User: The target is Leucine-binding protein domain-containing protein, from Thermodesulfobacteriota.

Target sequence: MGMNQKVFSYYINDEVTIQALGNDELMIGNMGAEIYTLSIPTKKNEEFVAKFYKDKGYYPTWLRGKAYIATMFWAEAVKKAGTTDVEKVIKAWEGLTYDGPAGIWTMRACDHQAQVPYWYTEMVAKTSYFNHAFKAPAGMISSTAVEVPCEETGCTMKK

Starting minibinder: GLLLLPFDFDLFFSESDTRDLRDFLDDYKDLPAKISIYVYVVDDDDDDDDDVVIVIKFHNDDDDDDDDDDPPDVLVIVISGDNIRIYKLS

Modelled complex:
């Protein structure tokens, strides 16, 4: 069955939540795919996690990582637009790519849905962050392998 | 039911990243000093993953004297599980 998905705390990390539930040894070797995890081995992620930990004394959760990247992606759109006017930012954002902590995110114009890679996860006994945590992903699945074409989303292709 | 709770932005970002973001925005143009970013976590009683909503409000300085100004433009980023989508609210 799944993990407790209703636990939110300013200090909760998903690996920490799994450890707090007391079944973490049974999960060693479990595999999956996530769009963000602490162990993603990009230089930008290592810098984000280190700065966050230095400031807060705890590691950013998957929700915090996703929010960080989404906000930085917004900042890239503002840079491209040269203004904070919302309509101009959104137009600059369409088709924009951002090489961030979790790889390359691209904003799809037809439905304004970010196309993001999925990083393979495997729980192991120890990482540099935690015991019973996800190891550094060996690879990822590109967003194009899993995306739904715009025609099938109910959006028009004229945009 | 779906519950939308406001969270403090600095609980999701380091103080240095928040400061760097403000400095970055200042470097690229004469932006209004009044940009507010709110982060909300939506706790759904279903077994689905929780959502994050990022609300970015742009405040116009010329609104200080006039009650009939347009509402501030709002950009919203919705993170629902693995889906990240953006919206304009007006």
């Amino acid at each position: 069955m799944g993990m407790n998905q209703k636990v939110f705390s300013y200090y909760i990390n998903d690996e920490v939540t799994i450890q707090a539930l007391g079944n973490d040894e049974l999960m060693i070797g479990n595999m999956g795919a996530e769009i963000y995890t602490l162990s993603i081995p990009t230089k930008k992620n290592e810098e984000f996690v280190a700065k966050f930990y230095k400031d807060k004394g705890y590691y950013p959760t998957w929700l915090r990582g996703k929010a960080y990247i989404a906000t930085m992606f917004w900042a890239e759109a503002v840079k491209k637009a040269g203004t904070t006017d919302v309509e101009k930012v959104i137009k600059a954002w369409e088709g924009l790519t951002y090489d961030g902590p979790a790889g390359i995110w691209t904003m799809r114009a037809c439905d304004h849905q970010a196309q993001v890679p999925y990083w393979y996860t495997e729980m192991v006994a120890k990482t540099s962050y935690f015991n019973h945590a996800f190891k550094a992903p060996a690879g990822m699945i590109s967003s194009t392998a899993v995306e739904v074409p715009c025609e099938e989303t109910g959006c028009t292709m004229k945009k | 039911g779906l519950l939308l709770l406001p969270f403090d932005f600095d609980l999701f970002f380091s103080e240095s990243d928040t400061r760097d973001l403000r400095d970055f925005l200042d470097d690229y143009k004469d932006l209004p000093a009044k940009i507010s970013i709110y982060v909300y976590v939506v706790d759904d009683d279903d077994d689905d993953d929780d959502d994050v909503v990022i609300v970015i409000k742009f405040h116009n300085d010329d609104d200080d004297d006039d009650d009939d100004d347009d509402p501030p433009d709002v950009l919203v980023i919705v993170i629902s599980g693995d889906n990240i989508r953006i919206y304009k609210l007006s």

All structures and outcomes here are computed predictions about the interface, not measurements.

The first step is Y28F/D45M/V74A. Binder Tyr28 rests against target Lys79, while the other two positions only graze the target. Does this help or harm binding?

Expert: Neither, really, by prediction, so the starting design remains the baseline. Phe28 moves to target Ala75 and Val78, Met45 finds no steady partner, and Ala74 stays peripheral.

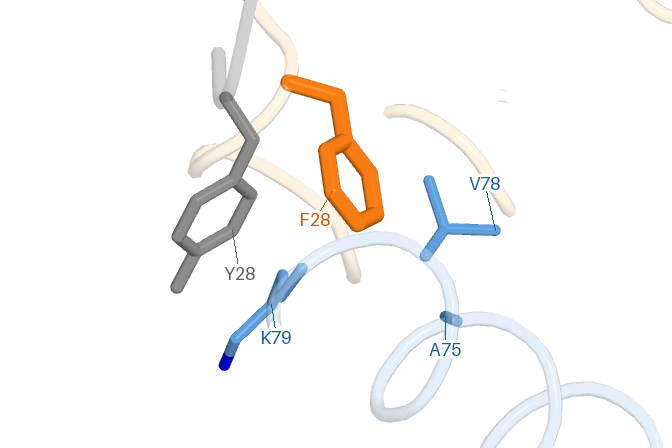
Y28F near target Ala75, Val78 and Lys79, with the old binder overlaid on the new pose: old side chain gray, new orange, target residues blue. Here and below, any dashes link polar atoms that lie close in one sampled model; some don't hold up in repeat predictions, and the text doesn't count them.

User: Binder Asp82 forms a salt bridge with target Lys66 and a hydrogen bond with target Tyr118. Is D82E stronger or weaker than the baseline?

Expert: Weaker, as modelled. Glu82 loses both bonds but stays near the like-charged target Glu34, and the pose shifts. The extra methylene probably carries the carboxylate past its partners.

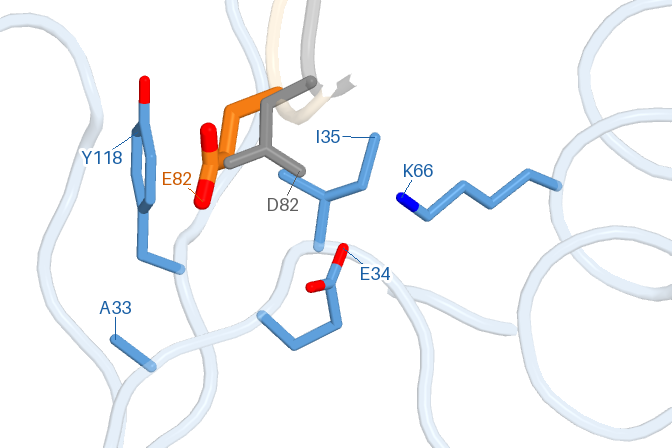
D82E with target Glu34, Ile35, Lys66 and Tyr118.

User: Binder Leu5, in the first strand, has no steady target contact. Is L5Y a gain or a loss?

Expert: A predicted gain, and it becomes the baseline. Tyr5 has no steady contact either, but binder Ser14, Ser16 and Val41 now meet target Phe52, Asp55 and Trp62, respectively. The effect may be indirect.

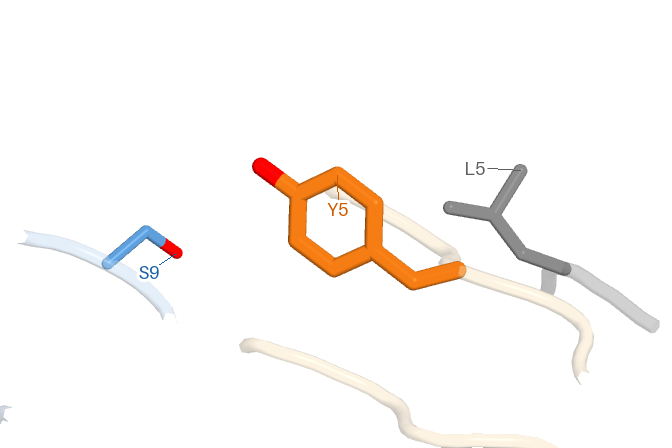
L5Y with target Ser9.

User: Next is L11G/F12I/F24M. In a binder loop, Leu11's backbone bonds to target Arg64, and Phe12 covers target Leu63, Arg64 and Ala67. The binder's helical Phe24 lies on target Ala75, Val78 and Lys79. Does this help or harm?

Expert: It harms predicted binding. The pose shifts: Gly11 bonds to target Lys56 instead, Ile12 misses target Leu63, and Met24 leaves target Ala75 and Val78. Lost aromatic packing or a looser loop could be responsible.

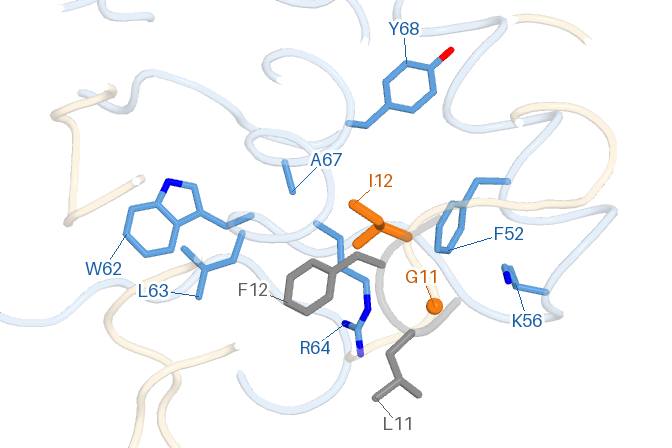
F12I and L11G with target Lys56, Leu63, Arg64 and Ala67.

User: Binder Ile54, in the third strand, touches target Ala67. Is I54V stronger or weaker?

Expert: Weaker, in the prediction. Val54 still reaches target Ala67, but the pose shifts and the binder loop loses backbone bonds to target Lys56 and Arg64. Isoleucine's extra carbon may help seat the sheet in this context.

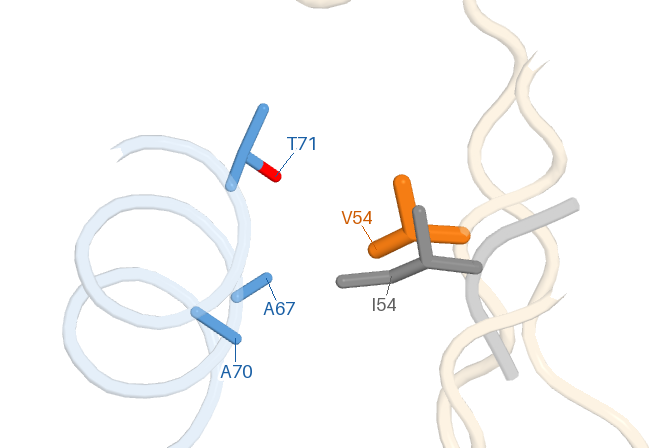
I54V with target Ala67, Ala70 and Thr71.

User: L11Y/I54V/I86M revisits the binder positions facing target Arg64 and Ala67, and changes Ile86, whose strand meets target Trp93, Met107 and His112. Gain or loss?

Expert: Seemingly a wash, as computed, so the baseline stays. Tyr11 keeps the backbone bond and adds packing against target Trp62 and Arg64, while Met86 trades target Met107 for Ile90. One or both may offset the cost of Val54.

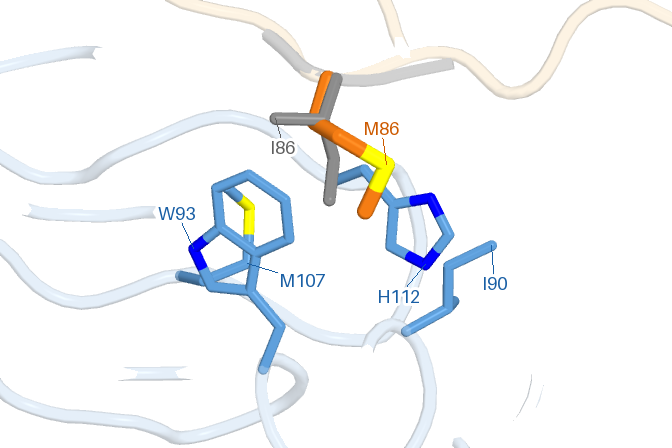
I86M with target Ile90, Trp93, Met107 and His112.

User: Ser16, in the binder helix, hydrogen-bonds to target Asp55 through both backbone and side chain. Does S16D help or harm?

Expert: Neither, by prediction, and it is not kept. Asp16 gives up those bonds and leans on target Lys51, whose positive charge may compensate.

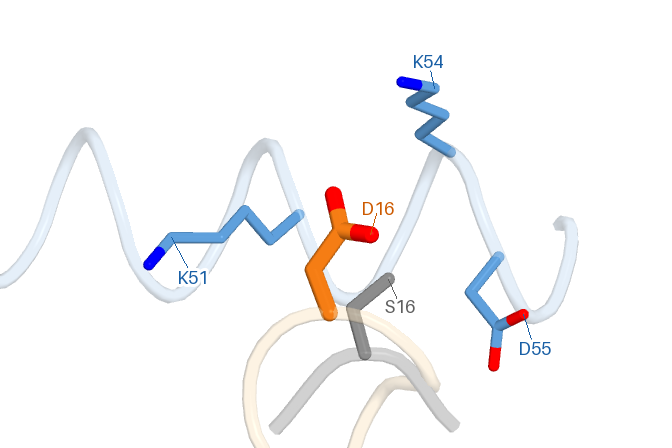
S16D with target Lys51, Lys54 and Asp55.

User: I56F/I84V/I86M changes the binder's strands. Ile56 touches target Trp74, Ile84 touches target Trp105 and Ala114, and Ile86 again faces target Trp93, Met107 and His112. Stronger or weaker?

Expert: Stronger, as modelled, and all three join L5Y in the baseline. Phe56 spans target Thr71 and Trp74. Val84 and Met86 keep the old contacts, including backbone pairing with target Ala114 and His112. The larger ring may fill space against the target helix, but no mutation can be credited alone.

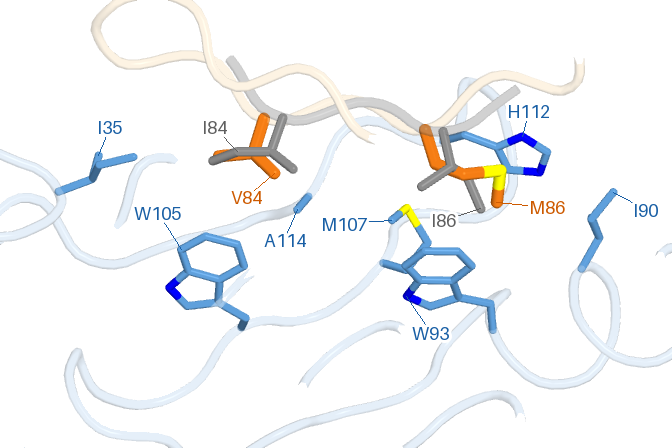
I84V and I86M with target Trp93, Trp105, Met107, His112 and Ala114.

User: Binder Leu11 still bonds to target Arg64 through its backbone. Is L11I a gain or a loss?

Expert: A large predicted loss. Ile11 keeps that bond, so the contacts do not explain it. Branching next to the backbone might strain the loop.

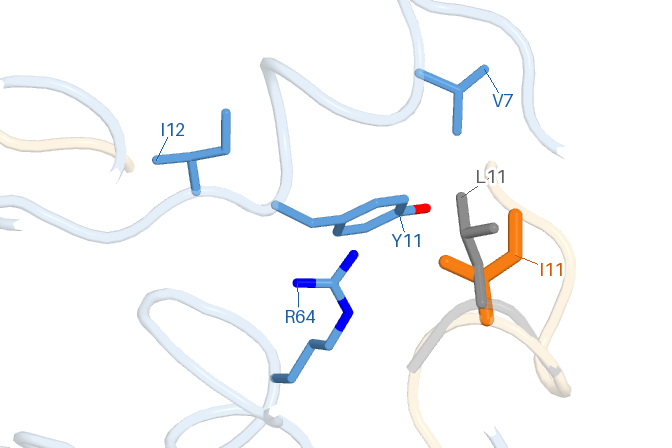
L11I with target Val7, Tyr11, Ile12 and Arg64.

User: Gly81, in a binder loop, only brushes target Ile35 and Lys66. Does G81E help or harm?

Expert: It is predicted to harm. Glu81 makes only glancing contact with target Ile35 and Tyr118, and binder Leu75 comes off target Trp93. This loop may need glycine's flexibility, or tolerate another acid poorly.

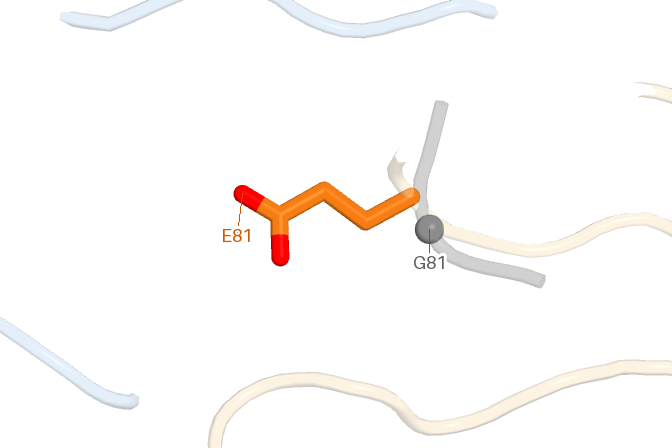
G81E, with no target residue close enough to draw.

User: The binder's loop residue Asp50 hydrogen-bonds to target Trp62. Is D50I stronger or weaker?

Expert: Weaker, by prediction. Ile50 settles against target Tyr10, and binder Phe12 and Val41 also lose target Trp62. A hydrocarbon side chain cannot make the hydrogen bond, which may organize this patch.

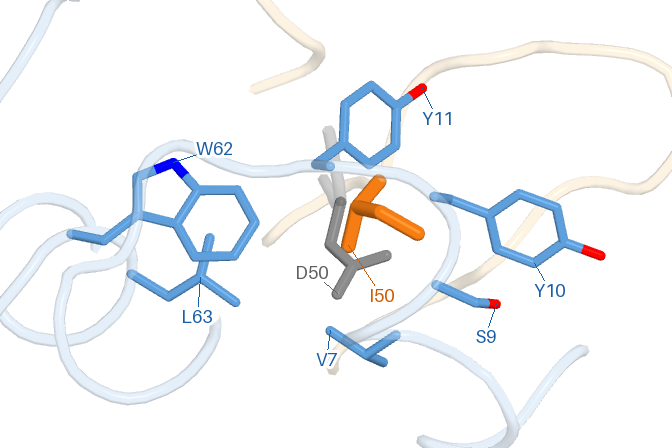
D50I with target Tyr10, Tyr11, Trp62 and Leu63.

User: Binder Asp8 sits in a loop with no lasting target contact. Is D8S a gain or a loss?

Expert: A large loss, as computed. Ser8 has no steady partner either, yet binder Phe12, Val41 and Asp50 all let go of target Trp62. Asp8 may shape the loop from within the binder, though its contacts cannot establish that.

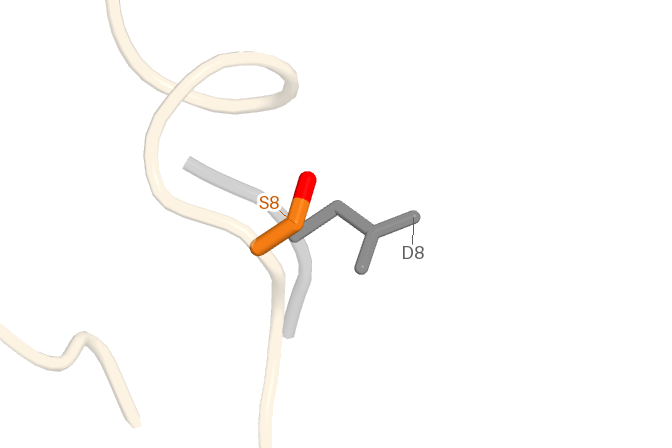
D8S, with no target residue near enough to show.

User: Next is L11I/E15K/V41I. Binder Leu11 bonds to target Arg64, Glu15 forms a salt bridge with target Lys56 while close to target Asp55, and Val41 touches target Trp62 and Leu63. Help or harm?

Expert: It harms predicted binding greatly. Ile11 keeps its bond, Lys15 stays by target Asp55 but loses the salt bridge, and Ile41 has no steady contact. L11I alone is already very costly, so the other mutations' share is unclear.

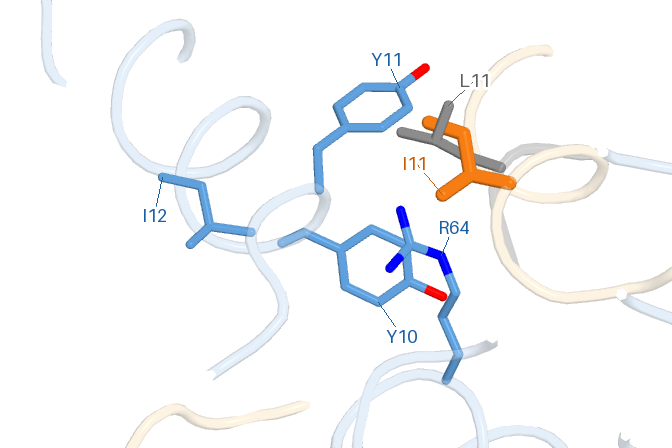
L11I with target Tyr10, Tyr11, Ile12 and Arg64.

User: In L4V/D50I/I54V, binder Leu4 starts with no steady contact, Asp50 bonds to target Trp62, and Ile54 touches target Ala67. Stronger or weaker than the baseline?

Expert: Weaker, as modelled. Ile50 lies against target Tyr11 and Trp62 without the hydrogen bond, and Val54 adds target Ala70, but binder Phe12 and Ser14 lose contacts. This fits the separate setbacks of D50I and I54V. The effect of L4V is unresolved.

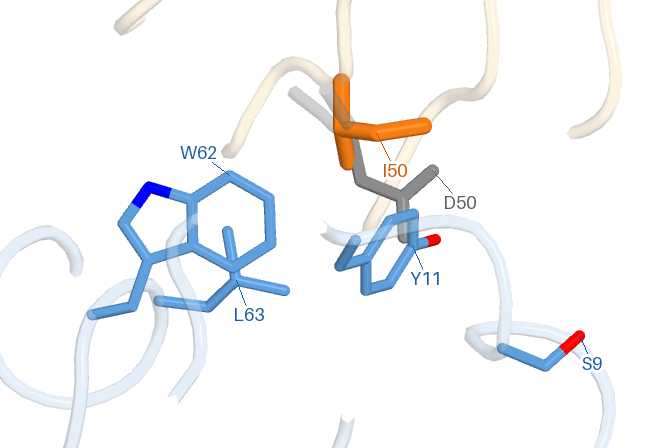
D50I with target Ser9, Tyr11, Trp62 and Leu63.

User: The binder's loop residue Phe13 lies across target Ala67, Tyr68 and Thr71. Is F13M a gain or a loss?

Expert: A predicted loss. Met13 touches target Tyr68 and Met72 but leaves Ala67 and Thr71, and binder Phe12 slips off target Trp62 and Leu63. A flat ring probably covers this helix face better than a flexible chain.

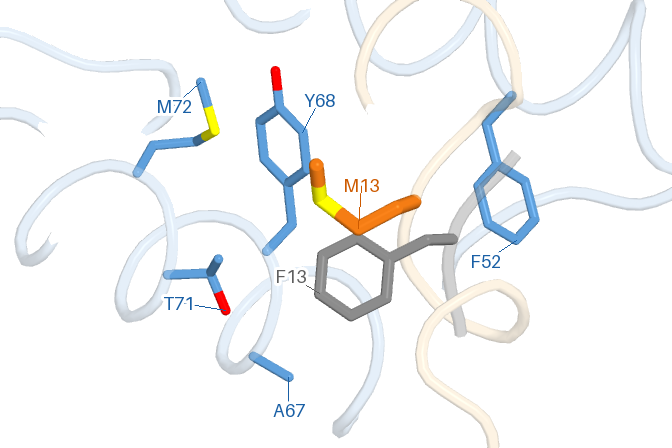
F13M with target Ala67, Tyr68, Thr71 and Met72.

User: Which design comes out best, and what does this target want?

Expert: The best carries L5Y/I56F/I84V/I86M and is predicted to bind far better than the start, with a confidently modelled interface.

Final sequence: GLLLYPFDFDLFFSESDTRDLRDFLDDYKDLPAKISIYVYVVDDDDDDDDDVVIVFKFHNDDDDDDDDDDPPDVLVIVISGDNVRMYKLS

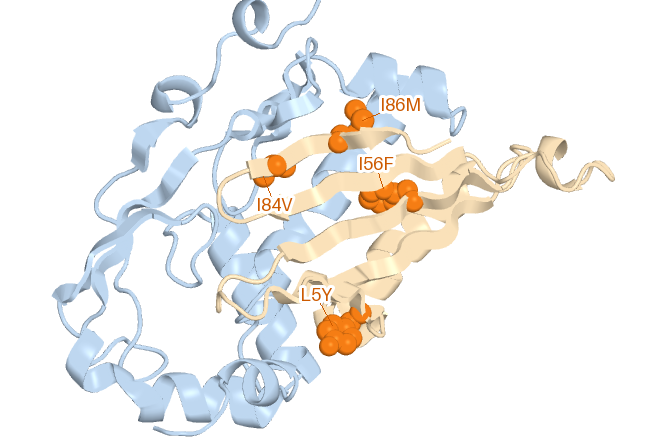
The final complex, target pale blue and binder pale orange, with side chains that differ from the start as orange spheres.

The predictions favor a broad hydrophobic face against the target helix running from Leu63 to Lys79. The binder supplies aromatic rings at Phe12, Phe13, Phe24, Phe56 and Phe58, supported by Ile54. Binder Leu75, Ile77 and Met86 gather around target Trp93, while positions 84 and 86 combine nonpolar side chains with backbone pairing to target Ala114 and His112.

At the edges, they favor short polar side chains: binder Asp50 bonding to target Trp62, binder Asp17 and Asp20 pairing with target Lys51, and aspartate over glutamate at binder position 82. They also favor binder Tyr5, Asp8 and Gly81, which have little or no direct contact.

The predictions argue against isoleucine at binder positions 11 and 50, methionine at 13 and shortening Ile54 on its own, and against assuming that a residue away from the target is free to change.